User: An asparagine on a helix of my target, a tautomerase family protein from Lactobacillaceae, lies against two loops of a nanobody binder.

The target sequence is: MPLMRIDVIKGHDEKYLQALLDTSYQVLLNTFGVPDGDRYQIITQHEPFEMNILDAGLGIERSKDVVVFQITTRSRNVTQKRAFYEQLANGLKERIGLDPKDLMVSLSTNGDSDWSFGYGKAQFVDGPLH

The starting nanobody is: QVQLQESGGGLVQAGGSLRLSCAASGRTSSGLPTGWFRQAPGKEREFVAAISWSGVNTKYVDSVKGRFTISRDNSKNTVYLEMNSLKPEDTAVYYCGAGLLFDPKRVRESDFKYWGQGTQVTVSS

Predicted structure:
């Protein structure tokens, strides 16, 4: 059950943003073993001064099209993560023209006890989720 | 980049079975969704079945649902199409394709970047 938080700079129309959301979900379905229907995405549009996204000295120059994904998920292996990064970059380039230089992804791993989907219950711990 | 090789085609009687294989090789051959398309003479290429790289998500065209099963073995970089209860209408060249995206709502031919050469399946009555 990966939860995606997606941060972009304002200036894109709804069709662009919907394609971004759809493409990232499709990559998730392909790489993270997530069944269709398991979709959790929040997108936030920012004024330019609210996003300061540098490059850890790698020489990557961001544009106003910069996109940051913060994804919280139960454990995935390195092979799945590498496939996700590569396919997300390729998919967004193909579908919305995003330069791969503008894509940043950070994954946080959590456990079964770190989720409540509603009613104040821990559905991975107490059921019915597995 | 990615090379795809189909195998397992041939001639079979109606009601029979075949298993097609799609072996992938080349740089970064893992991680891609894979699908089967078919083209009968004089017809447009049509979608048959697709599977996500994880193997969790599959899609089938209605005409083959319940008769065909797509699966994959990632240790061999190979995708299979088990075709049972074959009909003369299943006669076509079968192509495997590897794509960049797996769309749960519909599978589009344009989503598949890499293609094999095709394997002939002929179902006699």
């Amino acid at each position: 059950m990966p939860l995606m938080r997606i941060d972009v700079i304002k200036g894109h129309d709804e069709k662009y943003l919907q394609a971004l959301l759809d493409t990232s979900y499709q990559v998730l379905l392909n790489t993270f073993g997530v069944p269709d229907g398991d979709r959790y995405q929040i997108i936030t549009q920012h004024e330019p001064f609210e996003m300061n996204i540098l490059d850890a000295g790698l020489g990557i120059e961001r544009s106003k099209d910069v996109v940051v994904f913060q994804i919280t998920t139960r454990s995935r292996n390195v092979t799945q993560k590498r496939a996700f990064y590569e396919q997300l970059a390729n998919g967004l380039k193909e579908r919305i023209g995003l330069d791969p230089k503008d894509l940043m992804v950070s994954l946080s791993t959590n456990g079964d006890s770190d989720w409540s989907f509603g009613y104040g219950k821990a559905q991975f711990v107490d059921g019915p989720l597995h | 980049q990615v090379q795809l090789q189909e195998s397992g085609g041939g001639l079979v009687q109606a009601g029979g079975s075949l298993r097609l294989s799609c072996a992938a090789s080349g740089r970064t051959s893992s991680g891609l969704p894979t699908g089967w398309f078919r083209q009968a003479p004089g017809k447009e290429r049509e979608f048959v079945a697709a599977i996500s790289w994880s193997g969790v998500n599959t899609k089938y065209v209605d005409s083959v649902k319940g008769r065909f099963t797509i699966s994959r073995d990632n240790s061999k970089n190979t995708v299979y199409l088990e075709m049972n209860s074959l009909k003369p209408e299943d006669t076509a060249v079968y192509y495997c394709g590897a794509g960049l995206l797996f769309d749960p709502k519909r599978v589009r031919e344009s989503d598949f970047k890499y293609w094999g050469q095709g394997t002939q399946v002929t179902v006699s009555s």

How do they meet?

Expert: That asparagine is target Asn30, counting sequentially along each chain rather than by an antibody scheme. The binder's CDR1 and CDR2 loops both touch it. CDR2 also reaches the target loop from Gly33 to Asp36, while CDR3 lies across helical residues including Gln26 and Arg95. All structures and binding changes here are computed, with no measurement to confirm them. Each candidate is compared with the parent sequence, the best design so far.

User: Does Asp103Glu in CDR3 enhance binding?

Expert: No, it reduces predicted binding. Asp103 packs against target Gln26, and glutamate adds a hydrogen bond there. However, binder Val56 and Asn57 both lose contact with target Pro35, which may outweigh the gain.

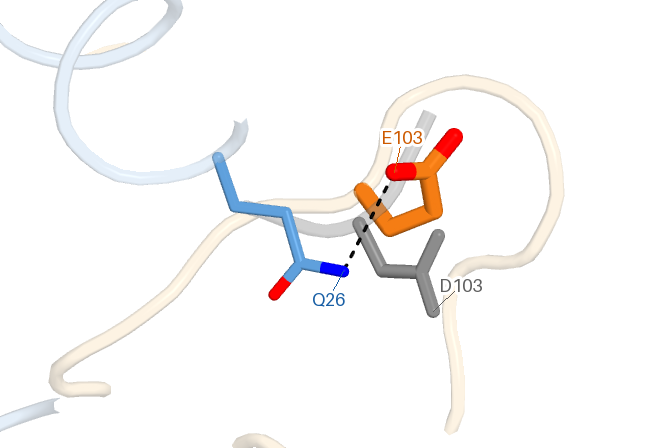
Asp103Glu beside target Gln26, with the old side chain gray, the new one orange and target residues blue. Dashes in these pictures mark polar contacts in a single prediction; only those that persist from model to model count as bonds in the text.

User: Which direction does binding move with Leu101Phe in CDR3?

Expert: Nowhere; the prediction stays about flat. Leucine rests on target Thr23 and Arg95. The larger ring also reaches Gly91 and Glu94, without evident benefit.

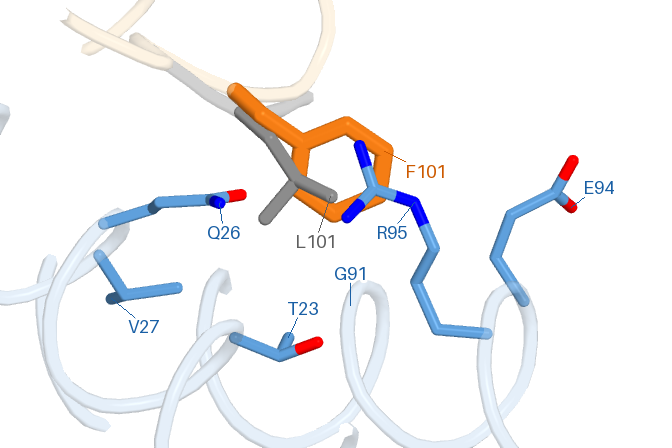
Leu101Phe with target Thr23, Gly91, Glu94 and Arg95.

User: Categorise Pro33Gly in CDR1: affinity-enhancing, affinity-reducing or affinity-neutral.

Expert: Affinity-neutral, as modelled. Proline packs against target Asn30, whereas glycine hydrogen-bonds to it through the backbone. Binder Trp53 and Leu100 also gain backbone bonds to Asn30, while Leu101 leaves target Thr23. Glycine's flexibility may offset the new bonds.

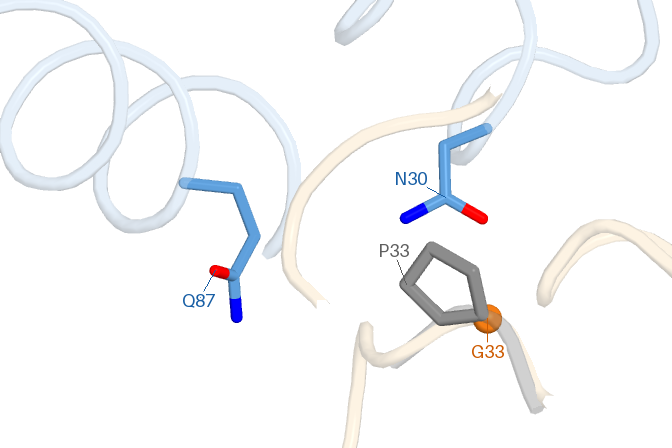
Pro33Gly with target Asn30 and Gln87.

User: Would you expect Ser110His to help the binder engage the target?

Expert: No, predicted engagement seems unaffected. Neither side chain makes steady contact with the target from this CDR3 position.

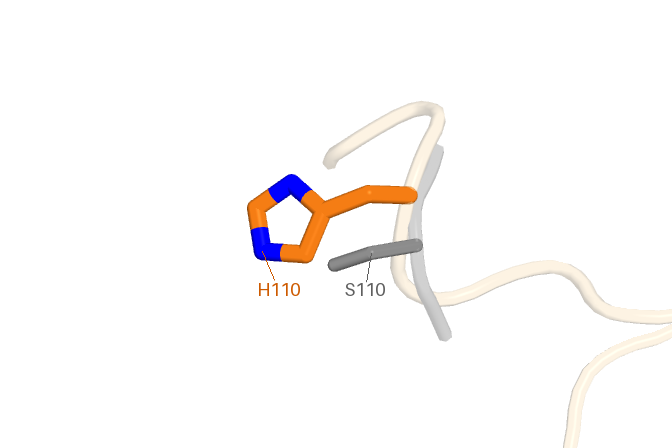
Ser110His, with no target residue close enough to draw.

User: Does Leu101His enhance binding?

Expert: No, predicted binding falls sharply. Leucine's packing on target Thr23 and Arg95 gives way to a complex that cannot be placed reliably. Since phenylalanine is tolerated, histidine's polarity is a likelier problem than its ring.

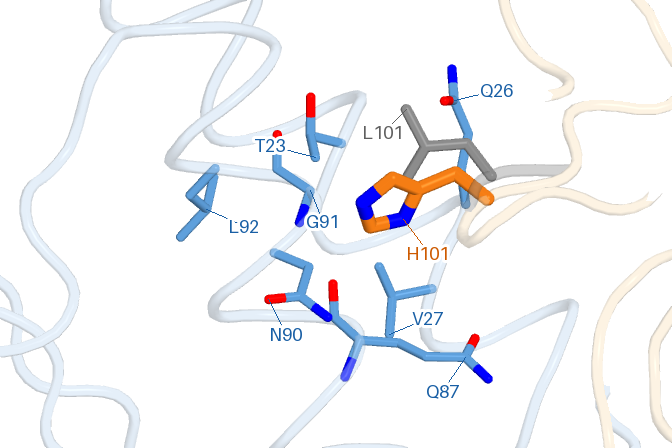
Leu101His laid onto the parent's pose, near target Thr23, Val27 and Gly91.

User: Which way does binding move with Asp103His?

Expert: Downward, in the prediction. Aspartate sits against target Gln26, but the histidine candidate's pose is uncertain, so no particular contact can be blamed.

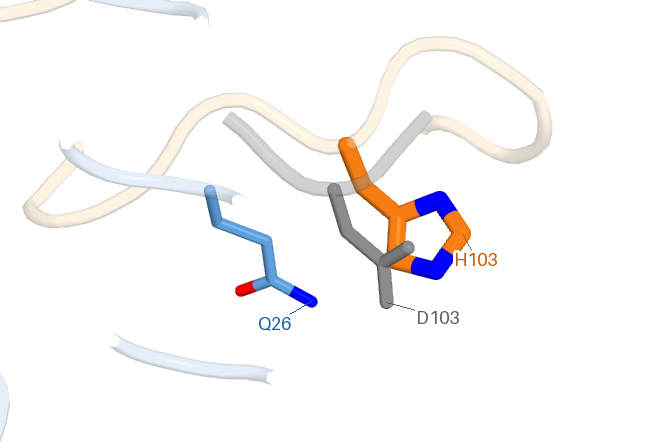
Asp103His beside target Gln26.

User: How would you categorise Asn57Leu in CDR2?

Expert: Strongly affinity-reducing, by prediction. Asn57 hydrogen-bonds to the backbone of target Val34 and Asp36 and packs on Pro35. Leucine is similar in size but cannot form those bonds, which may be why no dependable pose emerges.

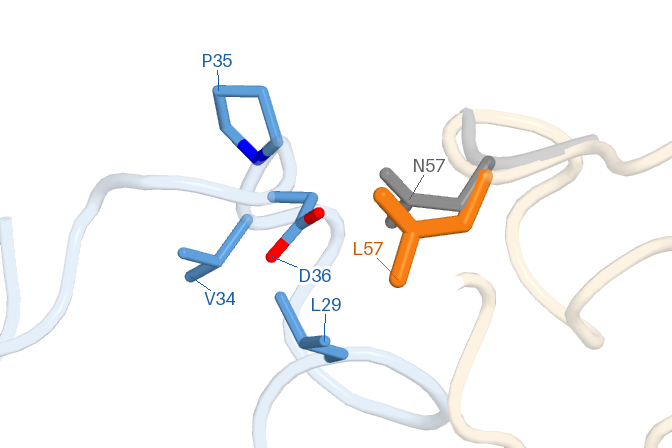
Asn57Leu laid onto the parent's pose, near target Val34, Pro35 and Asp36.

User: Would you expect Val56Gln, next door, to help?

Expert: No, modelled engagement is about the same. Valine lies on target Gly33 and Pro35, and glutamine keeps both contacts while adding Val34. This spot seems to accept a polar side chain too.

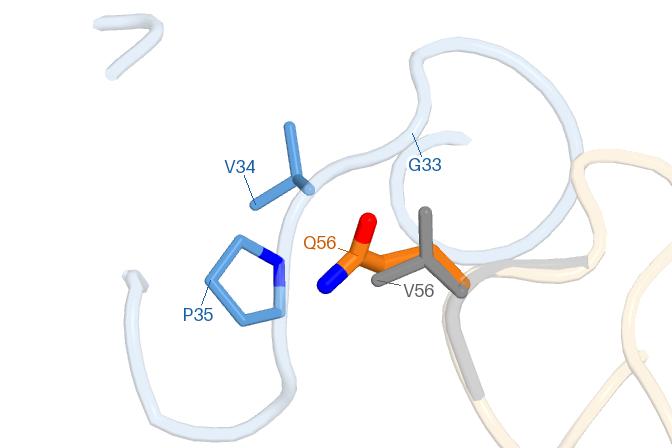
Val56Gln with target Gly33, Val34 and Pro35.

User: Does Ser54Thr in CDR2 enhance binding?

Expert: Yes, it enhances predicted binding. Serine makes a backbone-to-backbone hydrogen bond with target Asn30, while threonine in this candidate packs against target Thr31 and Gly33. Its extra methyl group plausibly improves the fit where the helix ends. This becomes the parent sequence.

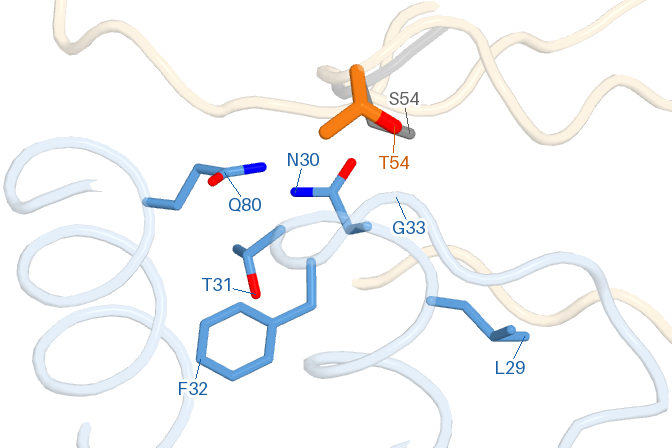
Ser54Thr with target Asn30, Thr31 and Gly33.

User: Which direction does binding move with Pro33Ala?

Expert: Upward, as computed, and the substitution is kept. Proline's packing on target Asn30 becomes a backbone hydrogen bond, and binder Trp53 and Leu100 gain backbone bonds to Asn30 too. Leu101 shifts from target Thr23 to Val27, and binder Arg108 no longer sits near the like charge of target Arg95.

Glycine forms the same bonds to no advantage, so alanine may help by supplying the backbone NH that proline lacks with less flexibility than glycine. The two candidates have different parents, though.

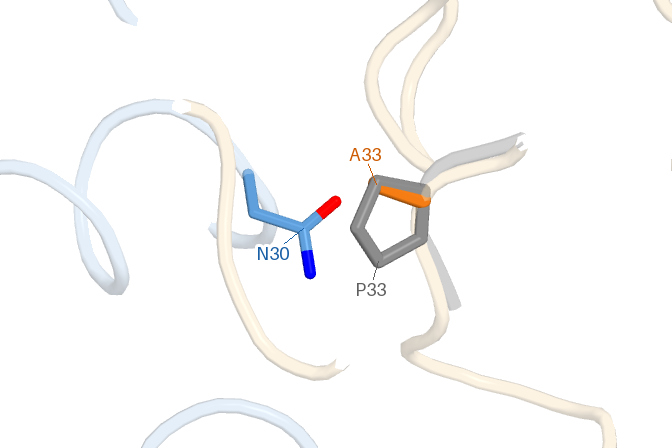
Pro33Ala beside target Asn30.

User: Categorise Lys113Glu in CDR3.

Expert: Predicted to be affinity-reducing. In the current parent, Lys113 packs against target Glu94 and forms a salt bridge with it. Glutamate loses both interactions, as expected of like charges, and binder Arg108 again approaches target Arg95.

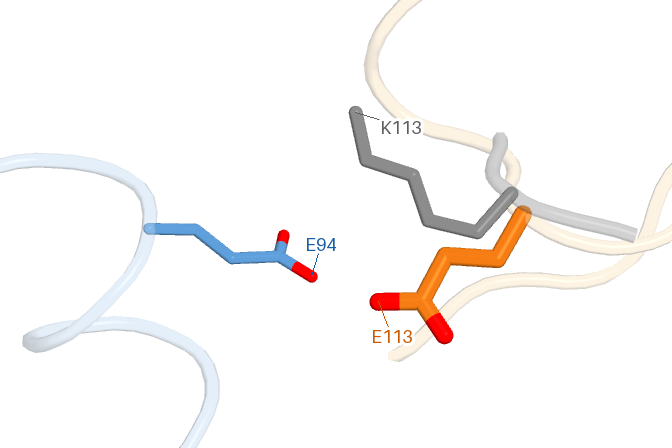
Lys113Glu beside target Glu94.

User: Would you expect Leu32Phe in CDR1 to help?

Expert: Yes, the prediction says it should, and it joins the parent sequence. Both leucine and phenylalanine only graze target Asn30 and Gln87, so the contacts do not explain the gain.

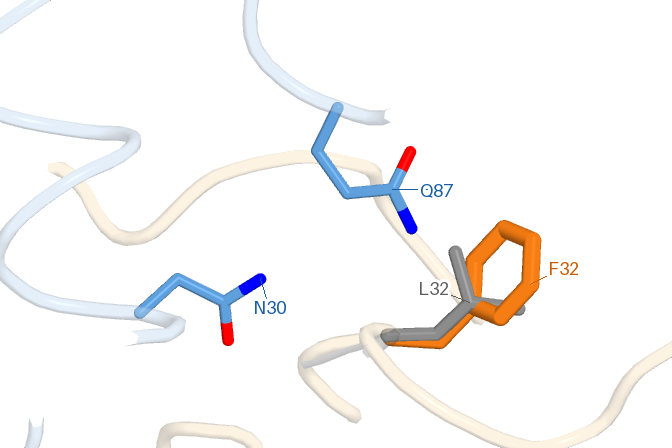
Leu32Phe with target Asn30 and Gln87.

User: Does Ser52Leu in CDR2 enhance binding?

Expert: No, it reduces modelled binding. Serine tucks against target Asn30, whereas leucine packs on Leu29. Binder Gly31, Ala33 and Trp53 each lose a backbone bond to Asn30, despite a new one from Leu101. The added bulk probably displaces the loops.

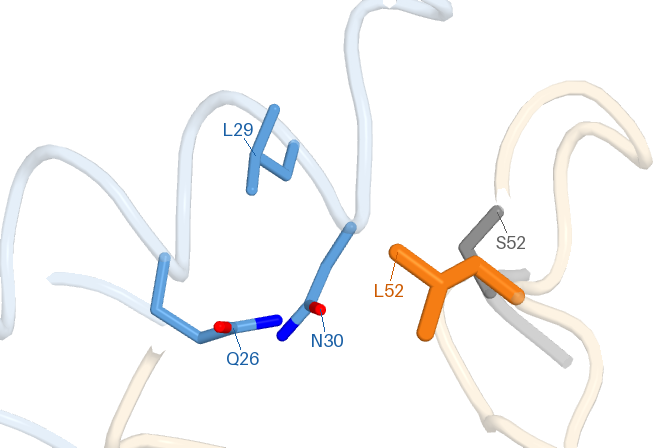
Ser52Leu with target Gln26, Leu29 and Asn30.

User: Which way does binding move with Asp103Ser?

Expert: Downward, by prediction. Aspartate packs on target Gln26, while serine only brushes Gln26 and Arg95. With glutamate and histidine also faring worse, aspartate's combination of length and charge may be what fits.

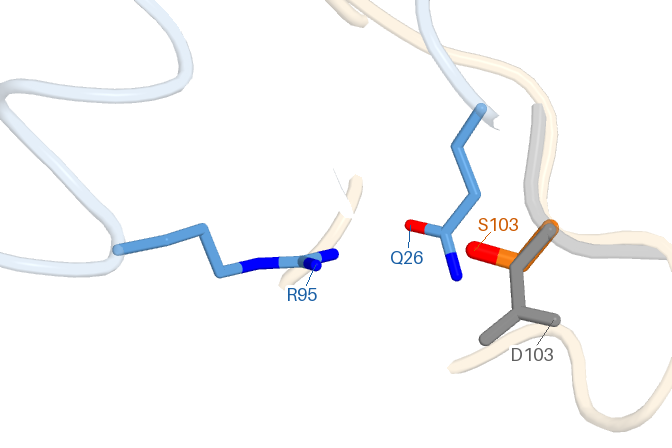
Asp103Ser with target Gln26 and Arg95.

User: Where would you class Asn57Tyr?

Expert: As strongly affinity-reducing in the models. In this parent, Asn57 bonds to the backbone of target Leu29 as well as Val34 and Asp36. Tyrosine, like leucine, leaves the pose unresolved, suggesting that this site needs the compact amide.

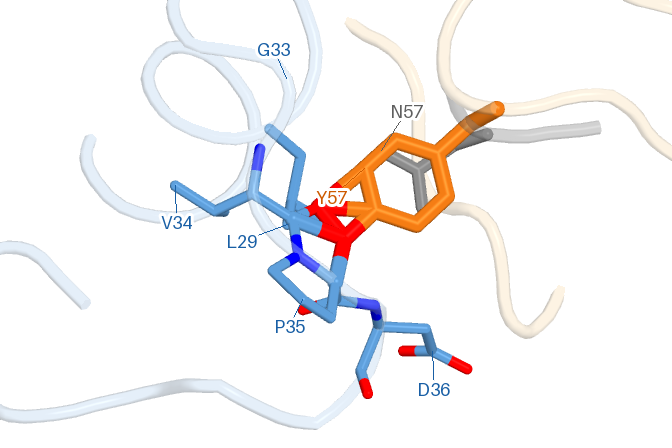
Asn57Tyr laid onto the parent's pose, near target Leu29, Val34 and Asp36.

User: Would you expect Ser52Tyr to help?

Expert: No, it should hinder engagement severely, according to the prediction. Tyrosine keeps serine's contact with target Asn30, adds Leu29 and hydrogen-bonds to Gln26. Yet binder Ala33 and Trp53 lose backbone bonds to Asn30, and Asn57 loses its bond to Leu29. As with leucine, a larger side chain seems to disrupt its neighbours.

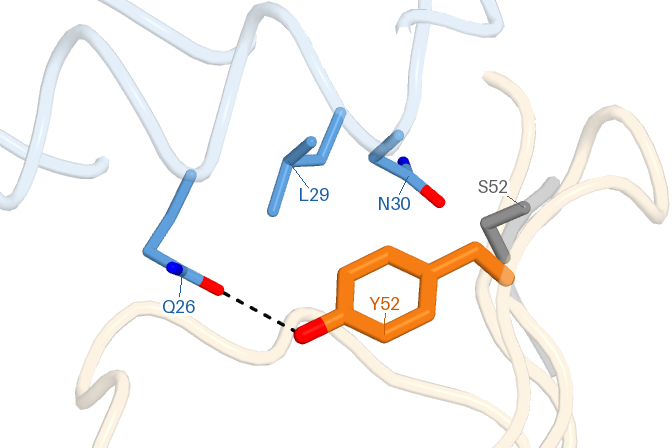
Ser52Tyr with target Gln26, Leu29 and Asn30.

User: Does Gly99Ala in CDR3 enhance binding?

Expert: No, predicted binding drops steeply. Either residue makes only glancing contact with target Asn30, but binder Phe102 loses its backbone bond with target Gln26, Lys113 stops packing on target Glu94, and binder Asp111 comes near that same negative residue. The methyl group may force CDR3 into a different shape.

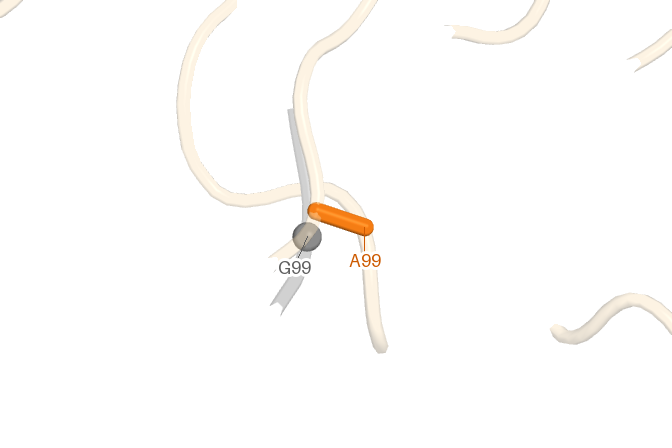
Gly99Ala, with no target residue close enough to draw.

User: Which design comes out best overall?

Expert: The one carrying Leu32Phe + Pro33Ala + Ser54Thr. Its predicted binding is far better than the starting nanobody's, and its interface is modelled with confidence.

Its sequence is: QVQLQESGGGLVQAGGSLRLSCAASGRTSSGFATGWFRQAPGKEREFVAAISWTGVNTKYVDSVKGRFTISRDNSKNTVYLEMNSLKPEDTAVYYCGAGLLFDPKRVRESDFKYWGQGTQVTVSS

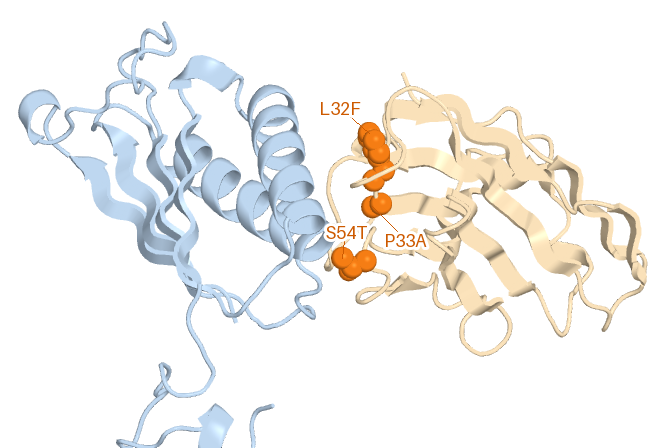
The final complex, with the target pale blue, the binder pale orange and side chains that differ from the start as orange spheres.

User: What does this target want from a binder?

Expert: The predictions favor surrounding target Asn30 with backbone hydrogen bonds, here from binder Gly31, Ala33, Trp53, Thr54 and Leu100. Small residues at binder positions 33, 52 and 99, namely alanine, serine and glycine, appear to preserve the fit. Phenylalanine is preferred at 32, for unclear reasons.

In CDR2, they favor threonine at 54 against target Thr31 and Gly33, and asparagine at 57 to bond with the target's backbone. Trp53 also covers target Thr79, Gln80 and Ala83, though no candidate tests it. In CDR3, they favor a hydrophobic residue at 101, aspartate at 103 beside target Gln26, and lysine at 113 opposite target Glu94. Binder Asp111, also untested, pairs with target Arg95.

They disfavor bulk at binder positions 52 and 99, losing the amide at 57, histidine at 101, replacing the aspartate at 103 and a negative charge at 113. Extra contacts count for little in these models when they cost the hydrogen bonds around target Asn30.